# Side-chain substitutions in a nanobody against a helix-turn-helix regulator

The target was a helix-turn-helix transcriptional regulator from Bryobacteraceae.

Target sequence: MTAPKQYPGGVKATLDTERTAKILAAVGDPIRLRFVQALLAETEMSSSAAAETLGVSLALLCHHARILVDAGVVGKRKEAQTAYYSLNRKILRDSLKGLV

Starting nanobody: QVQLQESGGGLVQAGGSLRLSCAASERNSRIGFYGWFRQAPGREREFLAQINRSDGTTYYAESVKDRTTISRDNAKNTVYLEMNNLNADDTGIYFCAAYAKDPDDGDDFKEYWGQGTQVTVSS

Structure prediction before any mutation:
């Protein structure tokens, strides 16, 4: 547990650790990981296309997508009555940088 | 608008079974799906099962599909979870979820949660 150790000078190490942990937890589910992989292959996917690709109900897709959006890994936009998802590659890349 | 109330939790012996119920209070809601999740201490809330309210199609997490059944009774606005062969890893708070279709956003669902019911599996 690397929770709230204070470093001199206000270093962001603890904050970056907690944010990285949240991002990794968000992608650490088999369905959510496959969703991220599908979004790597596509610029953007509608909710229905994503649900079909992953073999899940639209409501289950919505649940998993919300977790990824809340963590900042996936962006969501609405066009009329359709939700579209895209991958925030920079956030994901930056999170892995400190680990590899 | 949708209020959910779980029941049927409590202490269960290892190897036993649980049967949970979840009553939805709203009539004429746009509920399209019911779901069950659980949360063990220190862990993320885990999907278990989901059922399409209208046609009864079921979806299960692979980790529990061999011992888990979700069902619903639309006349009672109630969804059920049965899980057999319980072990200590099944201890946690079990949550009912309902997914109501947003009439203004056809691909989106509003997610409603119950308060959860504790299930504790003793060895």

All structures and binding effects described here were predicted by computation rather than measured.

## 1. Positions 33 and 106

With leucine in place of Phe33 and histidine in place of Gly106, the modelled complex seemed more loosely bound than the starting one. In the nanobody, Phe33 of CDR1 had rested against target Ser57 and Ala59, while Gly106 of CDR3 had shared a backbone hydrogen bond with target Gln81. The variant could not be placed reliably, and either substitution could have been responsible. The starting design remained the current lead.

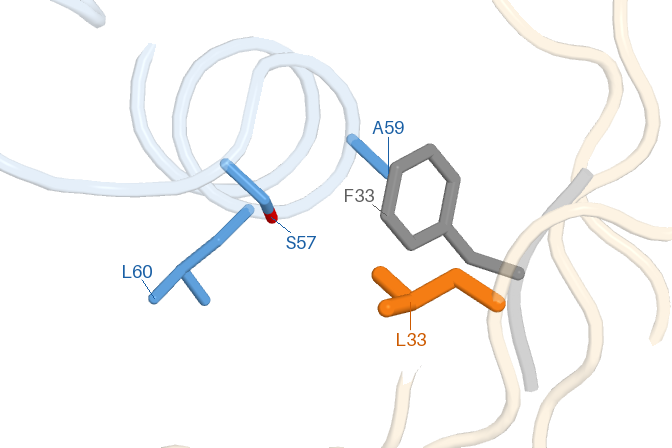
Leucine (orange) in place of Phe33 (gray), with target Ser57, Ala59 and Leu60 (blue). In every panel, a dashed line is a polar contact in that particular model; the text counts only contacts that most of the models share.

## 2. Position 111

With threonine in place of Glu111, predicted binding suffered. This CDR3 glutamate had formed a hydrogen bond with His63 and a salt bridge with Arg66 on a target helix. No dependable structure emerged, but short, uncharged threonine probably could not replace those interactions.

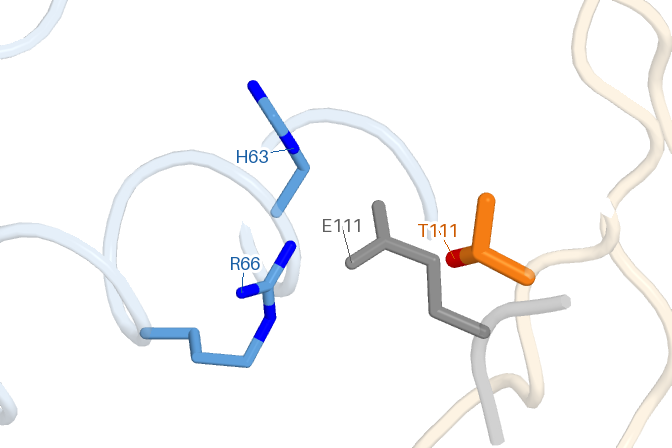
Threonine in place of Glu111, with target His63 and Arg66.

## 3. Position 99

The variant with phenylalanine in place of Tyr99 was predicted to bind more strongly than the current lead. Without its hydroxyl, the CDR3 ring kept its contact with target Ala59 and also met His63, suggesting that a nonpolar ring fitted this helix better. Among other shifts, binder Glu111 gained packing against His63, and framework Glu44 exchanged a salt bridge with target Arg32 for contact with Ala25. This variant became the current lead.

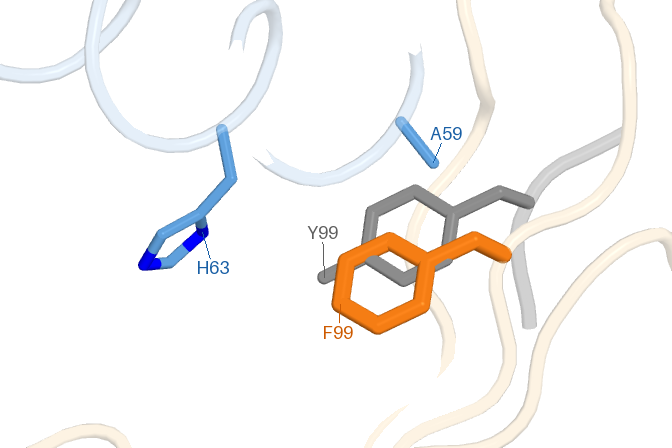
Phenylalanine in place of Tyr99, with target Ala59 and His63.

## 4. Position 108

With glutamate in place of Asp108, the modelled complex seemed about as tightly bound as before. Either acid at this CDR3 position formed a salt bridge with target Lys76, so the extra length apparently added little. Aspartate was retained.

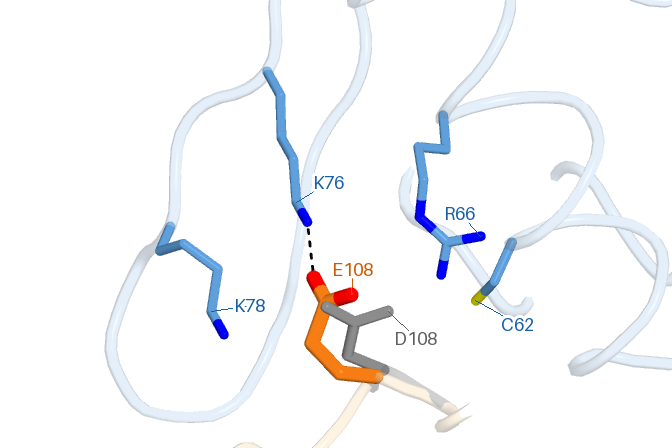
Glutamate in place of Asp108, with target Cys62, Arg66, Lys76 and Lys78.

## 5. Positions 33 and 109

With isoleucine in place of Phe33 and valine in place of Phe109, predicted binding suffered greatly. Phe33 had covered target Ser57 and Ala59, and Phe109 in CDR3 had lain against target Leu58, Ala59 and Cys62. Smaller, branched side chains plausibly left that surface poorly covered, although the variant's placement was uncertain.

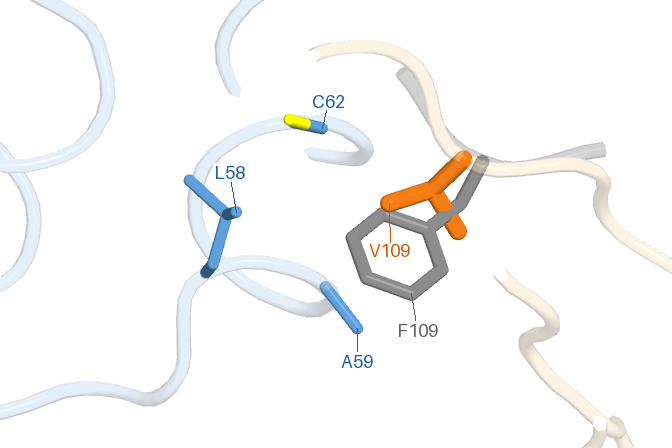
Valine in place of Phe109, with target Leu58, Ala59 and Cys62.

## 6. Positions 99 and 111

The variant with tyrosine in place of Phe99 and aspartate in place of Glu111 was predicted to bind far less strongly than the current lead. It restored the less favorable hydroxyl near target Ala59 and shortened the acid that had reached target His63 and Arg66. Both may have contributed, but there was no trustworthy structure to show how.

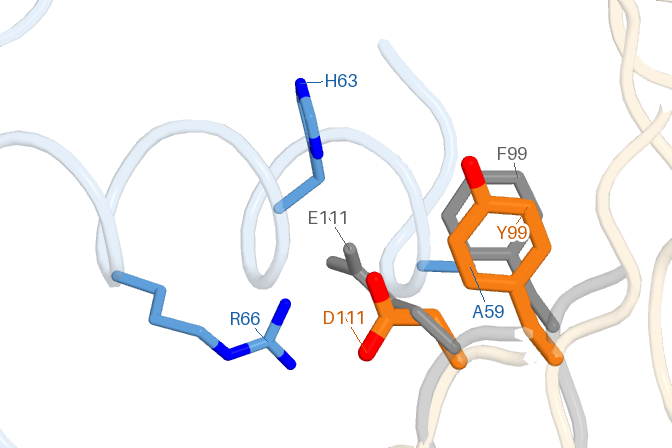
Tyrosine in place of Phe99 and aspartate in place of Glu111, with target Ala59, His63 and Arg66.

## 7. Positions 33 and 106

With tyrosine in place of Phe33 and proline in place of Gly106, the modelled complex seemed more tightly bound. Tyrosine preserved the aromatic contact with target Ser57 and Ala59. Proline leaned against target Gln81 where glycine had made a hydrogen bond, and binder Asp108 gained a salt bridge with target Arg66. Proline restricts backbone motion and may have steadied CDR3, but neither substitution was tested alone. Both were carried forward.

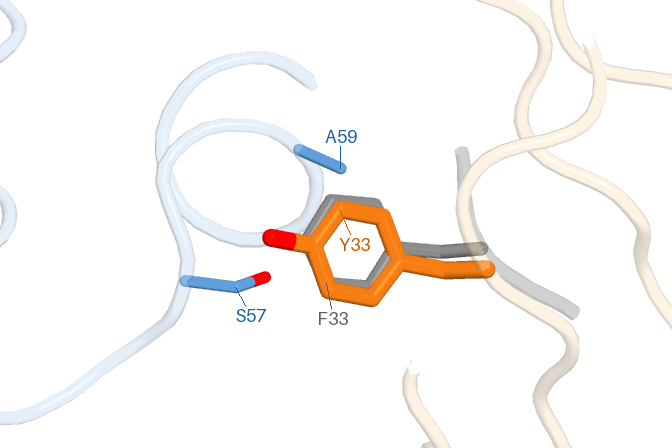
Tyrosine in place of Phe33, with target Ser57 and Ala59.

## 8. Positions 99 and 107

With asparagine in place of Phe99 and threonine in place of Asp107, predicted binding fell sharply. Phe99 had touched target Ala59, while Asp107 in CDR3 had hydrogen-bonded to target Ser47 and the backbone of Ala83. The new contacts could not be established, but losing the ring, the carboxylate or both could explain the decline.

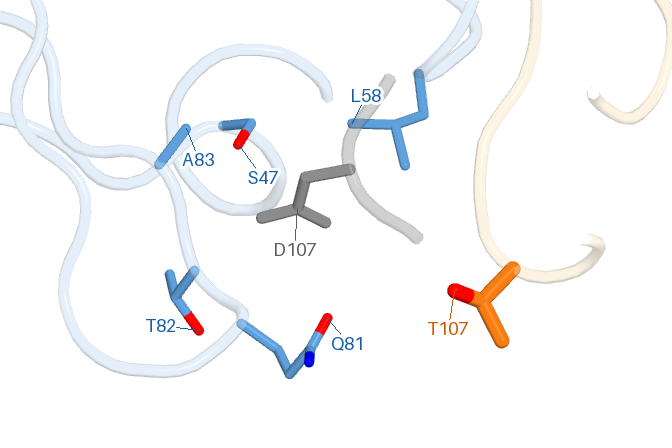
Threonine in place of Asp107, overlaid on the earlier design's pose, with target Ser47, Gln81, Thr82 and Ala83.

## 9. Positions 59 and 102

The variant with isoleucine in place of both Tyr59 and Asp102 was predicted to bind more strongly than the current lead. In CDR2, Ile59 met target Val56 and Ser57 just as tyrosine had, and CDR3 position 102 made no consistent target contact before or after. These local contacts did not explain the gain. CDR3 may have settled differently, since its Phe99, Asp107 and Asp108 picked up packing against target His63, Ser47 and Cys62, respectively. Both substitutions joined the current lead.

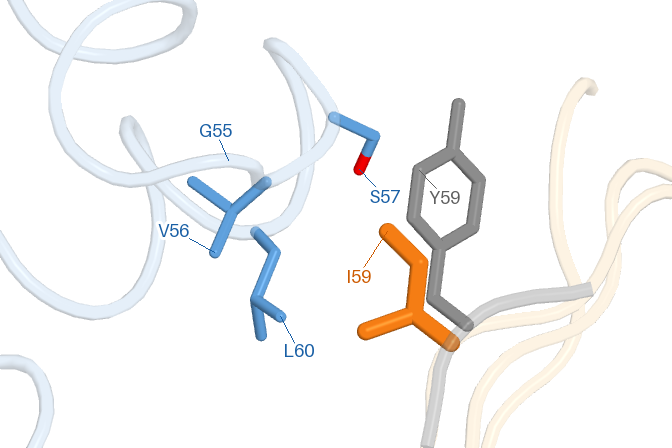
Isoleucine in place of Tyr59, with target Gly55, Val56, Ser57 and Leu60.

## 10. Positions 59 and 106

With methionine in place of Ile59 and alanine in place of Pro106, the modelled complex seemed more loosely bound. Methionine kept contact with target Val56 but traded Ser57 for Leu60, while alanine still touched target Gln81. Binder Asp108 gained a salt bridge with target Lys76 and lost contact with Cys62. Both new residues allow more motion, which may have made the fit less secure.

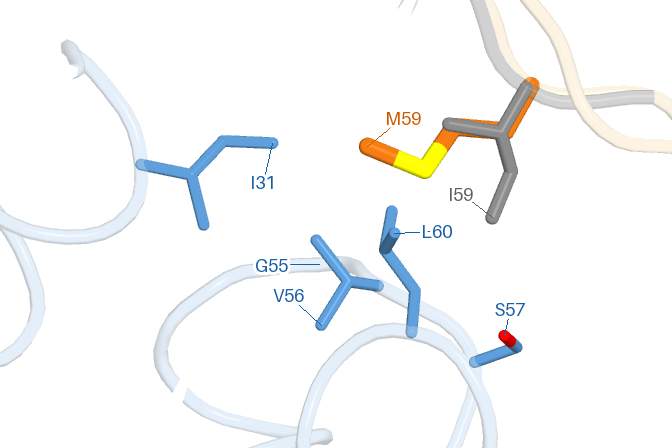
Methionine in place of Ile59, with target Val56, Ser57 and Leu60.

## 11. Positions 106 and 111

With serine in place of Pro106 and threonine in place of Glu111, predicted binding suffered badly. Serine formed a hydrogen bond with the backbone of target Gln81, but threonine only grazed target Arg66, giving up glutamate's salt bridge and its hold on His63. Binder Phe99 and Asp108 also lost packing against that helix. The new hydrogen bond apparently could not offset these losses.

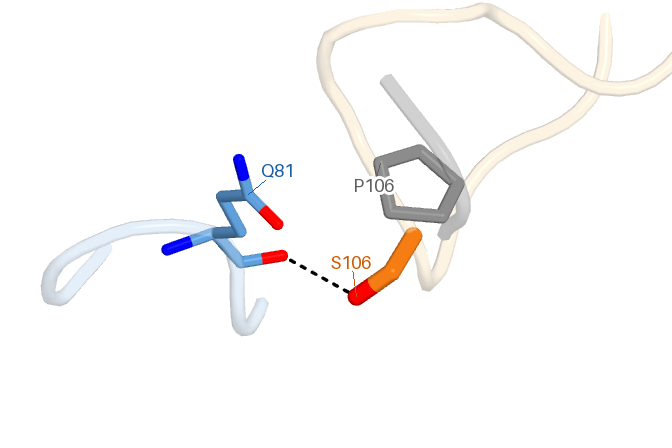
Serine in place of Pro106, with target Gln81.

## 12. Positions 50 and 109

The variant with serine in place of Gln50 and isoleucine in place of Phe109 was predicted to bind far less strongly than the current lead. Gln50 in CDR2 had hydrogen-bonded to target Ser57, and Phe109 had spanned target Leu58, Ala59 and Cys62 while its backbone bonded to Arg66. The variant's arrangement was unclear, but serine may have lacked the reach, or isoleucine the breadth, to take over.

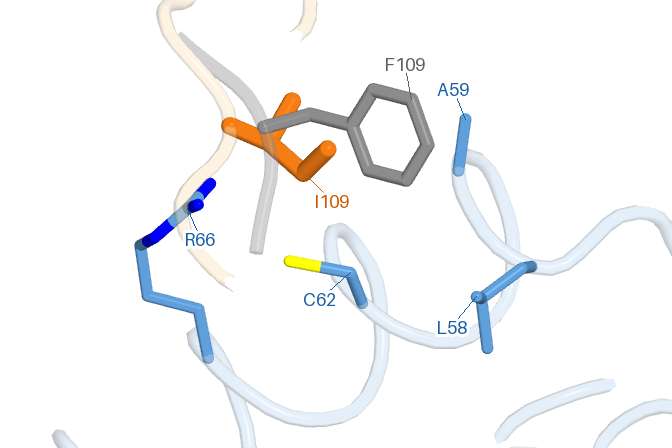
Isoleucine in place of Phe109, overlaid on the earlier design's pose, with target Leu58, Ala59, Cys62 and Arg66.

## 13. Positions 99 and 105

With isoleucine in place of Phe99 and tyrosine in place of Asp105, the modelled complex seemed much more loosely bound. These CDR3 substitutions removed the ring beside target Ala59 and His63 and the negative charge paired with target Lys78. No reliable structure resulted, and the two effects could not be separated.

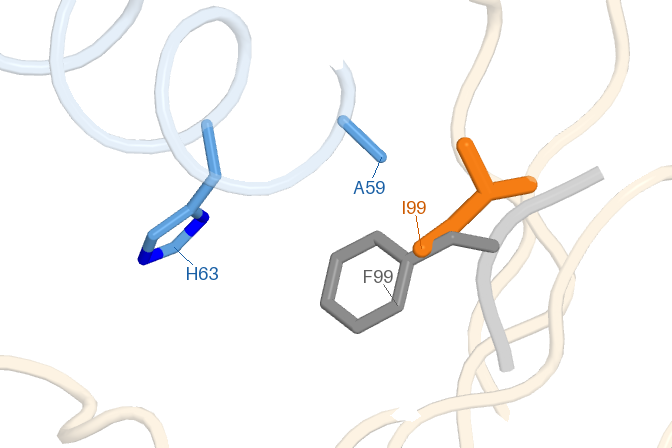
Isoleucine in place of Phe99, with target Ala59 and His63.

## 14. Position 33

With leucine in place of Tyr33, predicted binding dropped steeply. Leucine only brushed target Ser57 and Ala59, where the ring had sat. Framework Phe37 gained contact with target Leu60, but binder Ile59, Phe99 and Asp108 all lost some packing. This lone substitution suggested that position 33 needed a broad aromatic face, and that hydrophobicity was not enough.

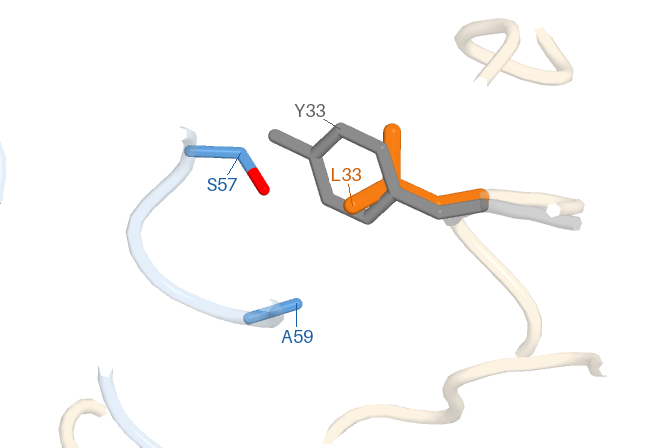
Leucine in place of Tyr33, with target Ser57 and Ala59.

## 15. Position 111

The variant with aspartate in place of Glu111 was predicted to bind far less strongly than the current lead. Aspartate kept the charge but was one methylene shorter. Although its contacts were uncertain, the result suggested that engaging target His63 and Arg66 took glutamate's full length, unlike position 108, where either acid had served.

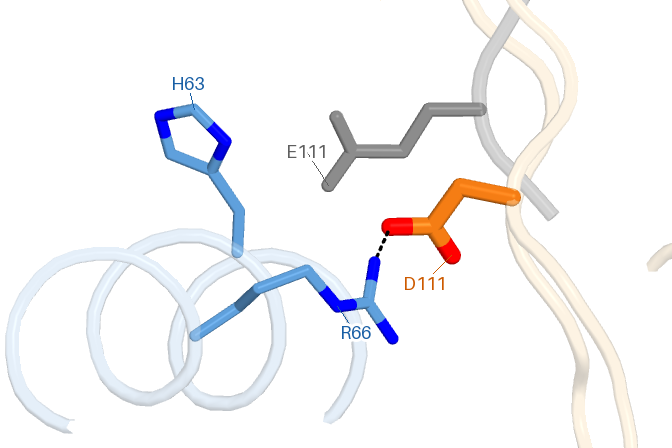
Aspartate in place of Glu111, with target His63 and Arg66.

## 16. Positions 107 and 111

With arginine in place of Asp107 and serine in place of Glu111, the modelled complex seemed far more loosely bound. Asp107 had nestled against target Ser47 and Ala83, bonding to the latter's backbone, and a long, positive arginine probably fitted poorly there. Serine lacked the charge that had paired with target Arg66. No dependable structure was available to confirm either explanation.

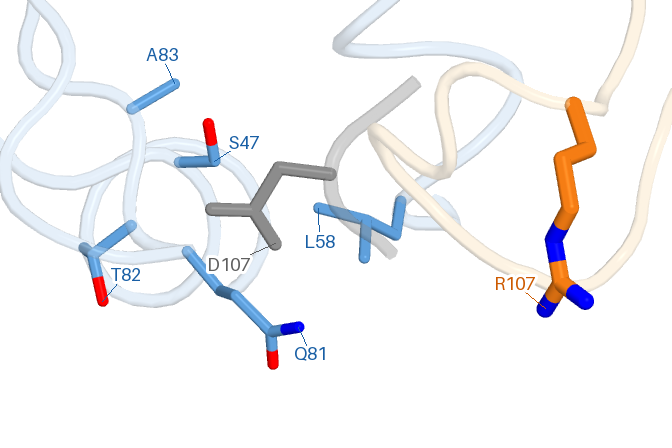
Arginine in place of Asp107, overlaid on the earlier design's pose, with target Ser47, Gln81, Thr82 and Ala83.

## The resulting design

Variant 9 was the best overall and was predicted to bind far more strongly than the starting nanobody. It carried the new residues Tyr33, Ile59, Phe99, Ile102 and Pro106.

Final sequence: QVQLQESGGGLVQAGGSLRLSCAASERNSRIGYYGWFRQAPGREREFLAQINRSDGTTIYAESVKDRTTISRDNAKNTVYLEMNNLNADDTGIYFCAAFAKIPDDPDDFKEYWGQGTQVTVSS

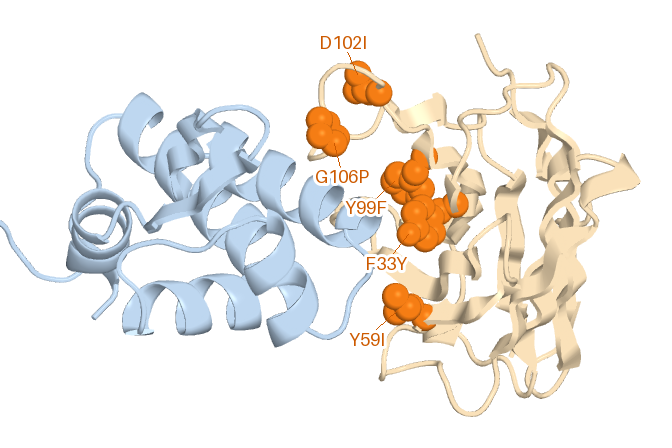
The final complex, with the target in pale blue, the nanobody in pale orange and its substituted side chains as orange spheres.

## What the predictions favored

Along the target surface from Ser57 to Arg66, the predictions favored aromatic binder residues: tyrosine or phenylalanine at 33, and phenylalanine at 99 and 109. Framework Phe37, Phe47 and Trp113 also lined this surface but were never varied. Glutamate was preferred at 111, facing target His63 and Arg66, and binder Gln50 supplied a hydrogen bond to target Ser57.

The favored CDR3 stayed acidic, with Asp105 at target Lys78, Asp107 at target Ser47 and Ala83, and an acid at 108 near target Arg66 or Lys76. Binder Ile59, Ile102 and Pro106 belonged to improved variants, though only as parts of paired substitutions.

The clearest things to avoid were leucine at 33 and a shorter side chain at 111, even one of the same charge. Predicted binding also fell greatly whenever a variant lost the ring at 99 or 109, the glutamine at 50, or the acid at 105 or 107, although each of those losses came with a second substitution.